# Nanobody changes against a CXXX repeat peptide modification system protein

The target is a CXXX repeat peptide modification system protein from Pelotomaculum.

Target sequence: MNKEKIGILTEEEKNKLEKLHHRKAALSELLMTLSDSNLTNDELDELRKKITIELEIATLDYDEWWKKHSQKYKWKSAINGRWLINDENEVFLTTSI

Starting nanobody, numbered sequentially along the chain: QVQLQESGGGLVQTGGSLRLSCKASGRTFSLFAMAWSRQAPGKQREFVASIDWNHGLTYYSGSVKGRFTVSRDNAKETVYLQMNDLKPEDSAVYYCAAIYARYSGGRARIKLYWGRGTQVTVSS

The two are predicted to dock like this:
């Protein structure tokens, strides 16, 4: 019940966020489910390292989206507050209870 | 060091519902996502769902989308998996995972932690 609408995004901005989130989530999924089918232990370890590096990059790109847009729109913030976006591109500030 | 404790598994009939919980404890600074996976006997581990810790964006496998809902309570450092319309194919050990990120020198270091699992059995 501590949720306040503080803004709205364009469709283009929302679509960019969705792509960034999806790439981050898909790399996380791949890292979590990586298994040894036809790979040696060394090959599997090398692949895991590559996926981890890609996830690090995707995480920074995702975080930069939030930083850029919060600065662009001067979104209201709060201690322990978080920004959430709904399916209607509306931006909310929520605080944890 | 991150410790994960799953709970809420059990036996349920086809079409039933069950809610799993996973509490993260220890050093949870830089937690950026929590996720659920599952593994049935003789099968490979399968991704189920994940949730971005700060912004609550969710990601689901196709096999559970529309039936399962992942959610979190940041104050309790807990992730939930609400499982509805359960099928025998959903029977597995369900594992919680925490995806920890530490930002240093313009880089994010990723570390993955696993829970011990909780059994879900869906009877015909």

All structures and binding outcomes here are computed, and none has been checked by experiment.

## H55Y

In the starting design, our first parent, His55 of CDR2 lies against the target's Trp66 and hydrogen-bonds to the backbone of its Trp83. With tyrosine here, predicted affinity is far lower, and no reliable pose emerges. The longer ring probably cannot reproduce the imidazole's hydrogen-bond geometry.

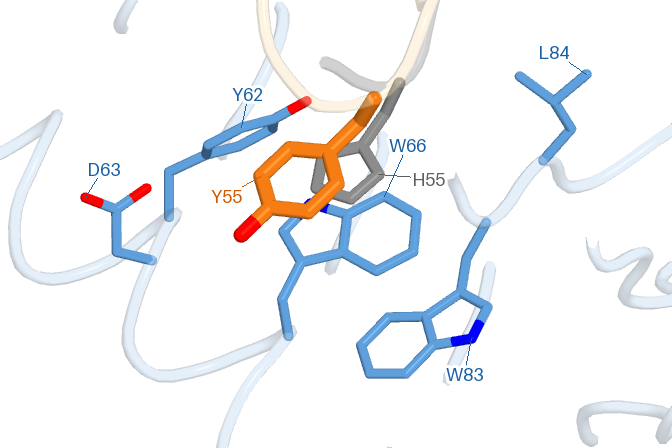
H55Y near target Tyr62, Asp63, Trp66, Trp83 and Leu84, with the old side chain gray, the new one orange and target residues blue. Throughout, dashed lines are the polar contacts of just the one model drawn; the text follows the consensus of the predictions, so the two can differ.

## T58S + Y59F

Binder Thr58 only grazes target His21, while Tyr59 covers His22, Ala25, Ala26 and Glu29, hydrogen-bonding to the glutamate. The mutant is predicted to bind much more weakly. Ser58 still grazes His21, but Phe59 keeps only His22 and Ala25. The missing hydroxyl may matter, although the two changes cannot be separated.

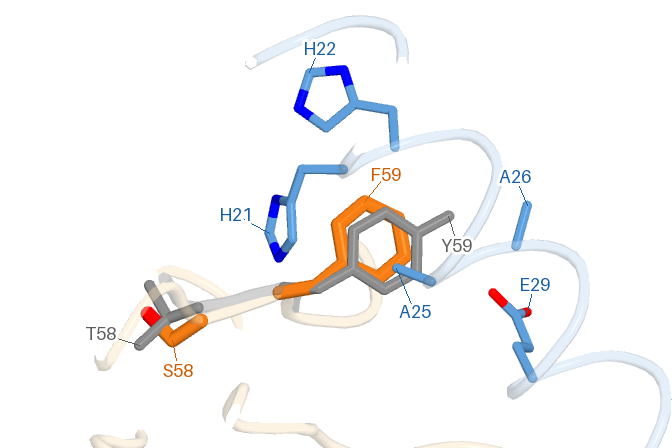
Y59F and T58S beside target His21, His22, Ala25, Ala26 and Glu29.

## N54R + L112Q

Asn54 of CDR2 brushes the target strand at Arg82, Trp83 and Leu84, and Leu112 of CDR3 rests on target Leu31 and Met32. Predicted affinity falls steeply, leaving no dependable pose. Either change could be responsible: one brings positive charge toward Arg82, and the other puts a polar amide on a hydrophobic patch.

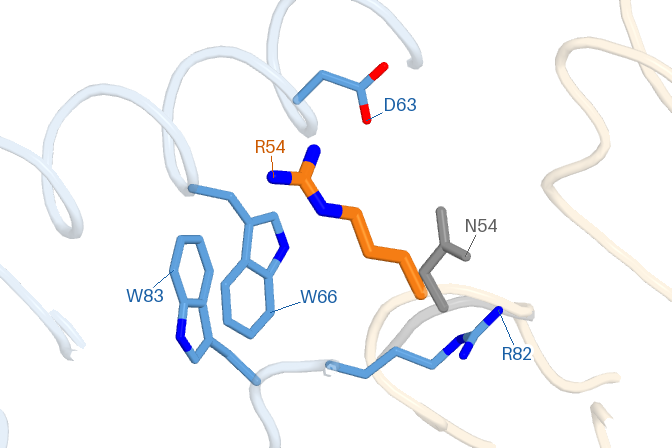
N54R, laid onto the parent's pose, with target Asp63, Trp66, Arg82 and Trp83.

## N54I + L112F

The same binder positions, by the target strand and the Leu31/Met32 patch respectively, now receive hydrophobic side chains. This mutant is also predicted to bind far more weakly, and its placement is uncertain. Isoleucine lacks asparagine's polar amide and phenylalanine may be too bulky, but neither is tested alone.

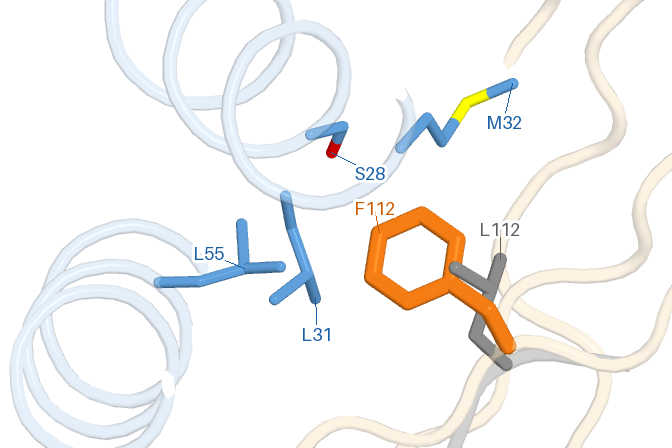
L112F, laid onto the parent's pose, with target Ser28, Leu31, Met32 and Leu55.

## W53K + Y59L

Binder Trp53 has only a glancing contact with target Arg82, whereas Tyr59 spans the helix face from His22 to Glu29. The pair gives a much lower predicted affinity and no trustworthy complex. Lysine may be repelled by Arg82, and leucine offers the helix neither a flat ring nor a hydroxyl.

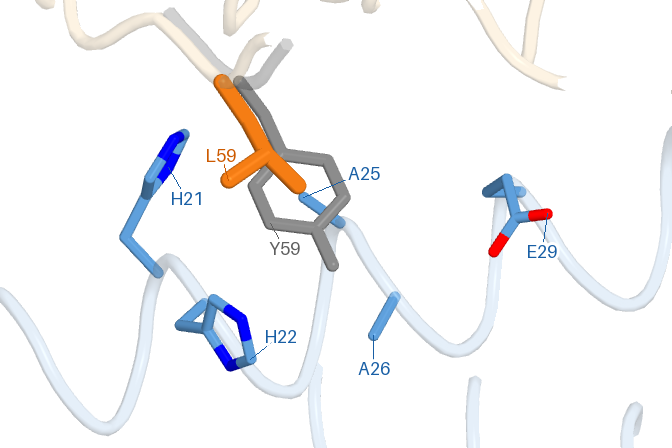
Y59L with target His21, His22, Ala25, Ala26 and Glu29.

## A97K

Ala97, at the base of CDR3, sits just within reach of target Met32. With lysine there, the nanobody is predicted to bind much more weakly and finds no convincing pose. Binder Ala35, Phe47, Leu112 and Trp114 already surround Met32, so a long, charged side chain probably intrudes on a hydrophobic pocket.

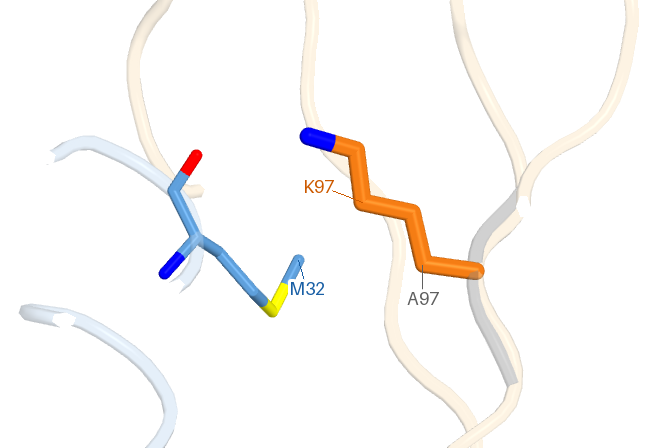
A97K, laid onto the parent's pose, next to target Met32.

## R102P

Arg102 of CDR3 makes no consistent contact with the target. Proline here sharply lowers predicted affinity, and the complex cannot be modelled with confidence. Contacts do not explain this. Proline restricts the backbone and removes its NH, which may distort the loop carrying the neighbouring Tyr103.

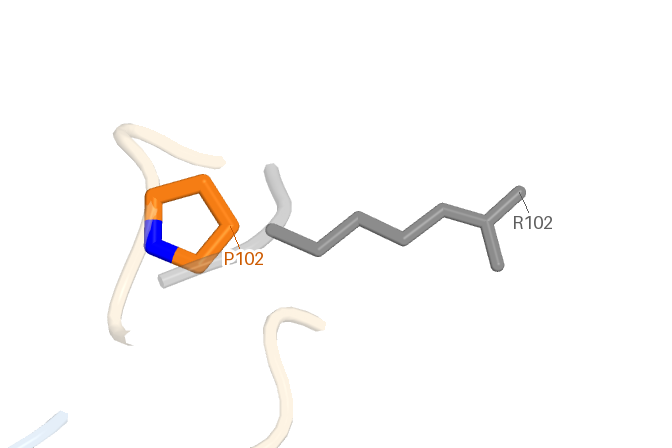
R102P, with no target residue near enough to draw.

## L57Y + I99L

Binder Leu57 nestles among target Leu17, His21 and Tyr62, while Ile99 lightly touches Ser28 and Met32. The mutant is predicted to bind far more weakly, with no well-defined pose. Tyrosine might overfill the space at 57, though the altered branching at 99 could also contribute.

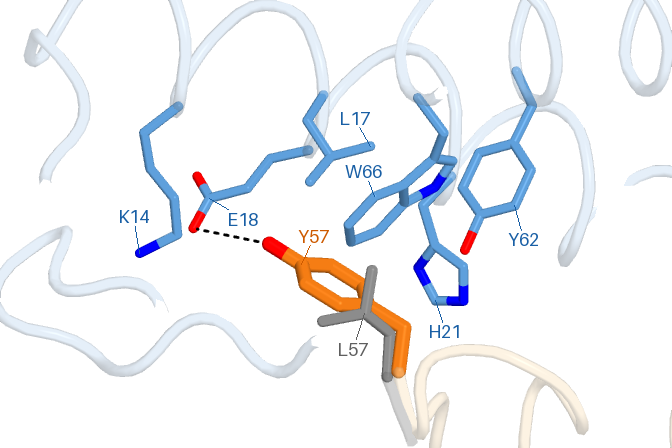
L57Y among target Lys14, Leu17, Glu18, His21, Tyr62 and Trp66.

## L112D

This time binder Leu112, which lies on target Leu31 and Met32, changes alone. Predicted affinity is much lower, and no reliable pose remains. Aspartate likely gives up hydrophobic packing while placing a carboxylate where these target side chains cannot compensate for its loss of water.

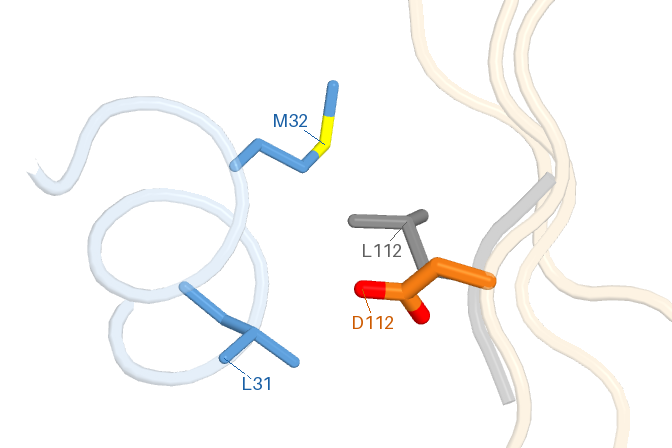
L112D, laid onto the parent's pose, facing target Leu31 and Met32.

## Y103V + I110F

In CDR3, Tyr103 leans on target Leu60 and hydrogen-bonds to Asp63, and Ile110 lies against Leu55 and Glu56. The mutant is predicted to bind more weakly. Phe110 keeps its neighbours and adds Thr52, but Val103 has no lasting contact, and binder Ala108 loses Leu60. The gain at one end of the target helix apparently fails to offset the losses farther along.

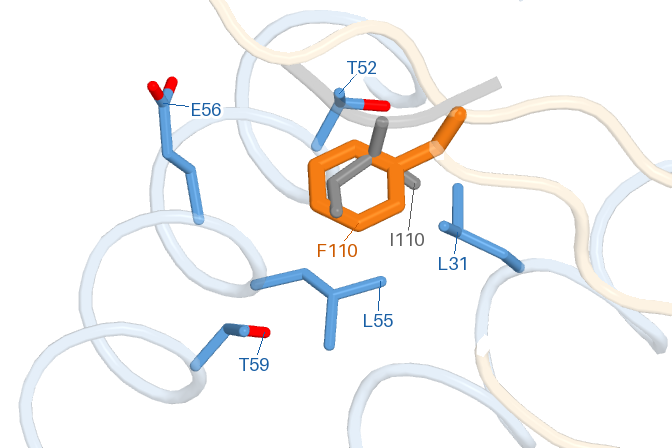
I110F with target Leu31, Thr52, Leu55, Glu56 and Thr59.

## F29S

Phe29 of CDR1 has no persistent contact with the target. With serine in its place, the nanobody is predicted to bind more tightly, and this mutant becomes the parent. Ser29 makes no steady contact either, so the effect is presumably indirect, perhaps through how the loops settle. In the new model, binder Asn54 hydrogen-bonds to target Arg82, while binder Arg107 lacks its earlier salt bridge to Glu56.

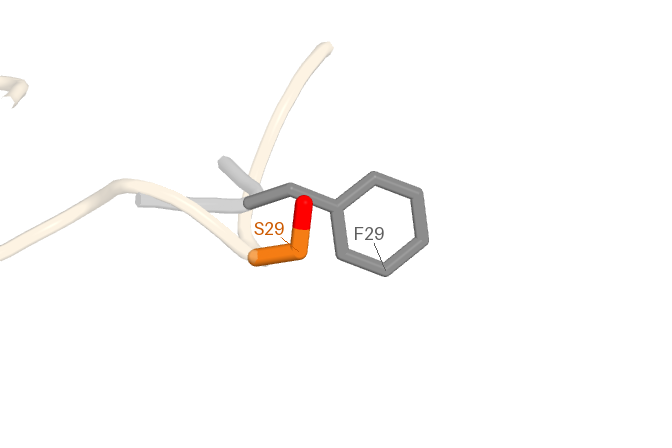
F29S, with no target residue close enough to show.

## N54G

The F29S parent's Asn54 forms that hydrogen bond to target Arg82. Removing its side chain gives a far lower predicted affinity. Gly54 merely skims Arg82, and binder Tyr59 loses Ala26 and Glu29, although Ile110 gains Thr52. The amide may help hold CDR2 in place, which would also fit the earlier mutants containing Arg54 or Ile54.

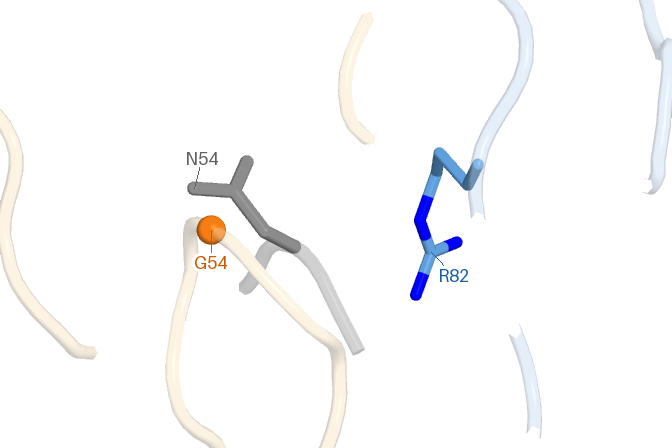
N54G beside target Arg82.

## S50I + R107M

Binder Ser50 grazes target Ala25, and Arg107 grazes Leu60. Predicted affinity is essentially unchanged, and the parent stays. Ile50 lightly touches Ala25 and Ser28, and Met107 does the same with Glu56 and Leu60, so neither packs firmly. Binder Tyr59 again loses Ala26 and Glu29, including the hydrogen bond, which suggests that this bond is not indispensable.

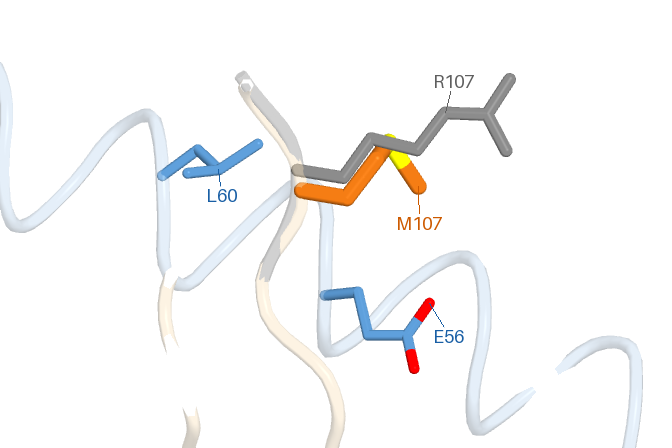
R107M near target Glu56 and Leu60.

## H55Y + L112I

In this parent, His55 touches target Tyr62 and Trp66 and bonds to the Trp83 backbone, while Leu112 covers Leu31 and Met32. The mutant is predicted to bind much more weakly and has no credible pose. Tyr55 is the natural suspect, given its effect alone on the starting design.

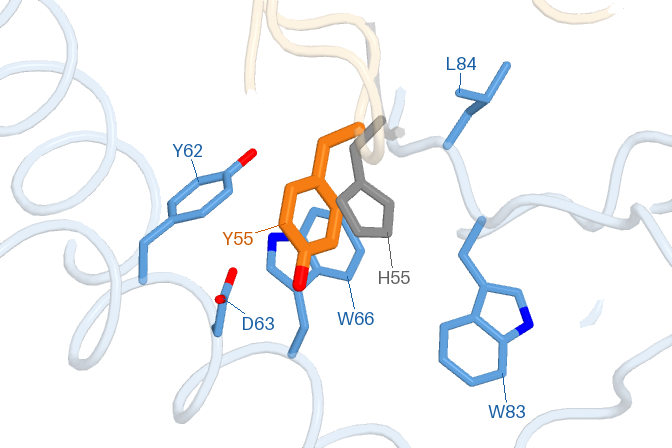
H55Y, laid onto the parent's pose, with target Tyr62, Asp63, Trp66, Trp83 and Leu84.

## L112I

Here only binder Leu112, on target Leu31 and Met32, is replaced. The mutant is predicted to bind about as tightly as the parent, which is retained. Ile112 keeps Leu31 but loses Met32. A similarly sized aliphatic side chain thus seems acceptable, pointing to H55Y as the cause of the preceding drop.

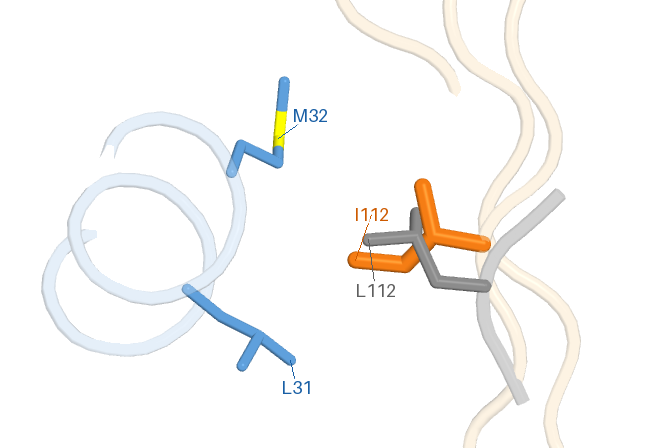
L112I against target Leu31 and Met32.

## G56F + G106S

Binder Gly56 lies at the edge of target Leu84, and Gly106 at the edge of Leu60. Predicted affinity drops a long way, and the nanobody shifts on the target. Phe56 finds no stable partner, Ser106 now brushes His22, Ala25, Ala26 and Glu29, and binder Asn74 leaves Arg82. One or both loops may need glycine's small size or backbone freedom.

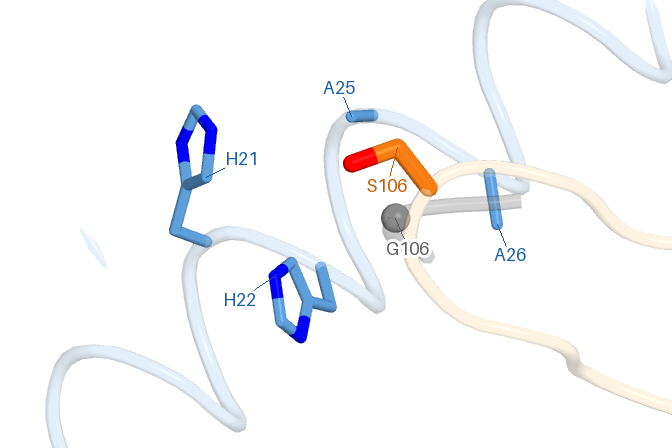
G106S, with the old binder laid onto the new pose, near target His21, His22, Ala25 and Ala26.

## A33E + A108V

Ala33 of CDR1 has no regular target contact, and Ala108 of CDR3 sits on target Thr59 and Leu60. Predicted affinity is higher, so both changes join F29S in the parent. Glu33 forms a salt bridge with target Lys24 and a hydrogen bond to Ser28. Val108 lies against Glu56 and Leu60, while binder Ala97 and Ile99 now pack against Met32. Charge pairing and fuller packing may both help, but their shares are unknown.

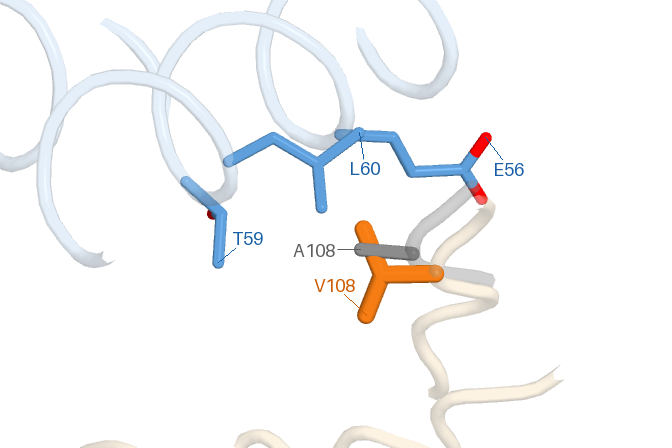
A108V with target Glu56, Thr59 and Leu60.

## F32Q + I110W

Binder Phe32 rests on target Lys24 and Thr59. Ile110 contacts Thr52, Leu55 and Glu56, with a backbone hydrogen bond to Glu56. The mutant is predicted to bind more weakly than its parent. Gln32 only skims its neighbours. Trp110 adds Thr59 and hydrogen-bonds to the Thr52 backbone instead of Glu56, but binder Tyr103 loses Leu60 and Asp63, and Val108 loses Leu60. As with Phe110, a large ring may pry the rest of CDR3 away, though both rings came with a second change.

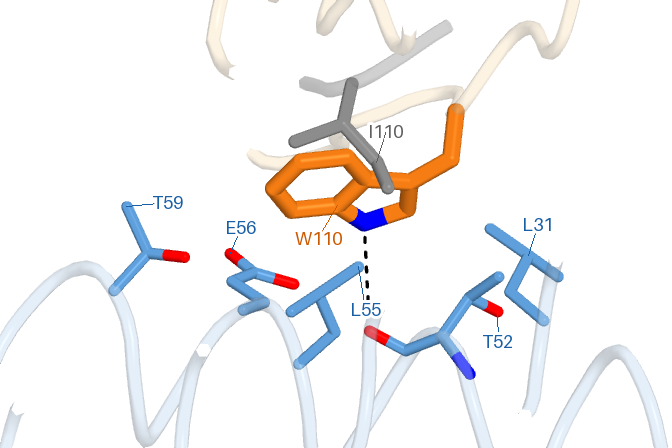
I110W with target Leu31, Thr52, Leu55, Glu56 and Thr59.

## L57N

Binder Leu57 occupies the space between target Leu17, His21 and Tyr62. Asparagine there makes predicted affinity far lower and leaves the pose unresolved. The two side chains are similar in size, so polarity is the likelier problem at this largely nonpolar site.

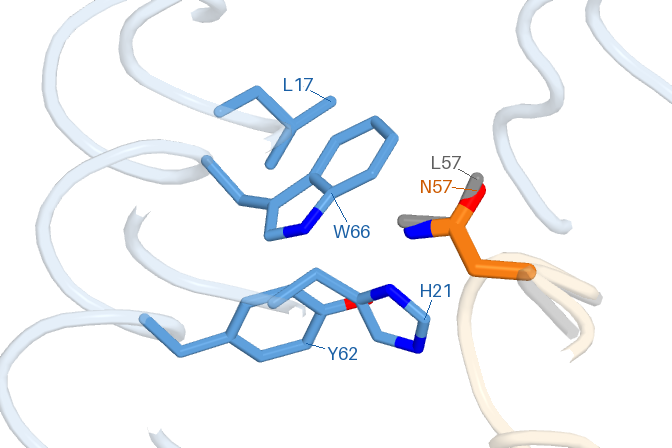
L57N, laid onto the parent's pose, with target Leu17, His21, Tyr62 and Trp66.

## The resulting design

The best design carries F29S + A33E + A108V. It has a confidently modelled interface and is predicted to bind far more tightly than the starting nanobody.

Final sequence: QVQLQESGGGLVQTGGSLRLSCKASGRTSSLFEMAWSRQAPGKQREFVASIDWNHGLTYYSGSVKGRFTVSRDNAKETVYLQMNDLKPEDSAVYYCAAIYARYSGGRVRIKLYWGRGTQVTVSS

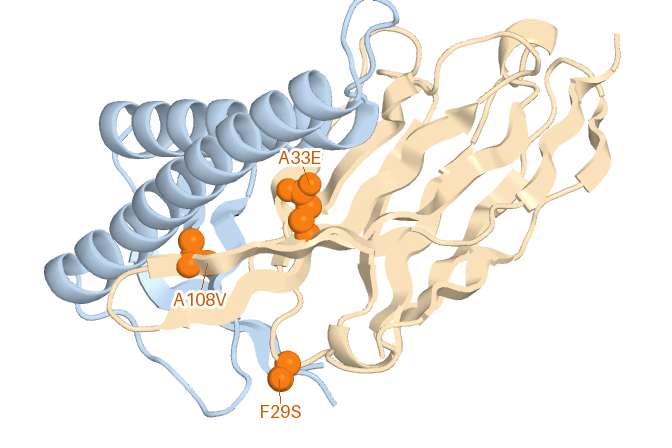
The whole final complex, with the target pale blue, the binder pale orange and side chains that differ from the start as orange spheres.

## What the predictions favor for this target

The predictions favor a hydrophobic enclosure for target Met32, built from binder Ala35, Phe47, Ala97, Ile99, Leu112 and Trp114. Position 112, which also meets Leu31, accepts leucine or isoleucine. Charge at 97 or 112 is best avoided.

In CDR2, they favor leucine at 57 against target Leu17, His21 and Tyr62, histidine at 55 for Trp66 and the Trp83 backbone, and asparagine at 54 near Arg82. Tyrosine at 59 suits the helix face from His22 to Glu29, though its replacements were only tested in pairs. Target Lys24 is met by the acidic binder residues Asp52 and Glu33, with Phe32 alongside.

Along the target helix from Thr52 to Asp63, the best model uses binder Tyr103 and the moderate aliphatic side chains Val108 and Ile110. Away from direct contact, serine is favored over phenylalanine at binder position 29. The clearest further changes to avoid are Gly54, Tyr55, Asn57 and Pro102, while paired changes also counsel caution with large rings at 110 and with replacing the glycines at 56 and 106.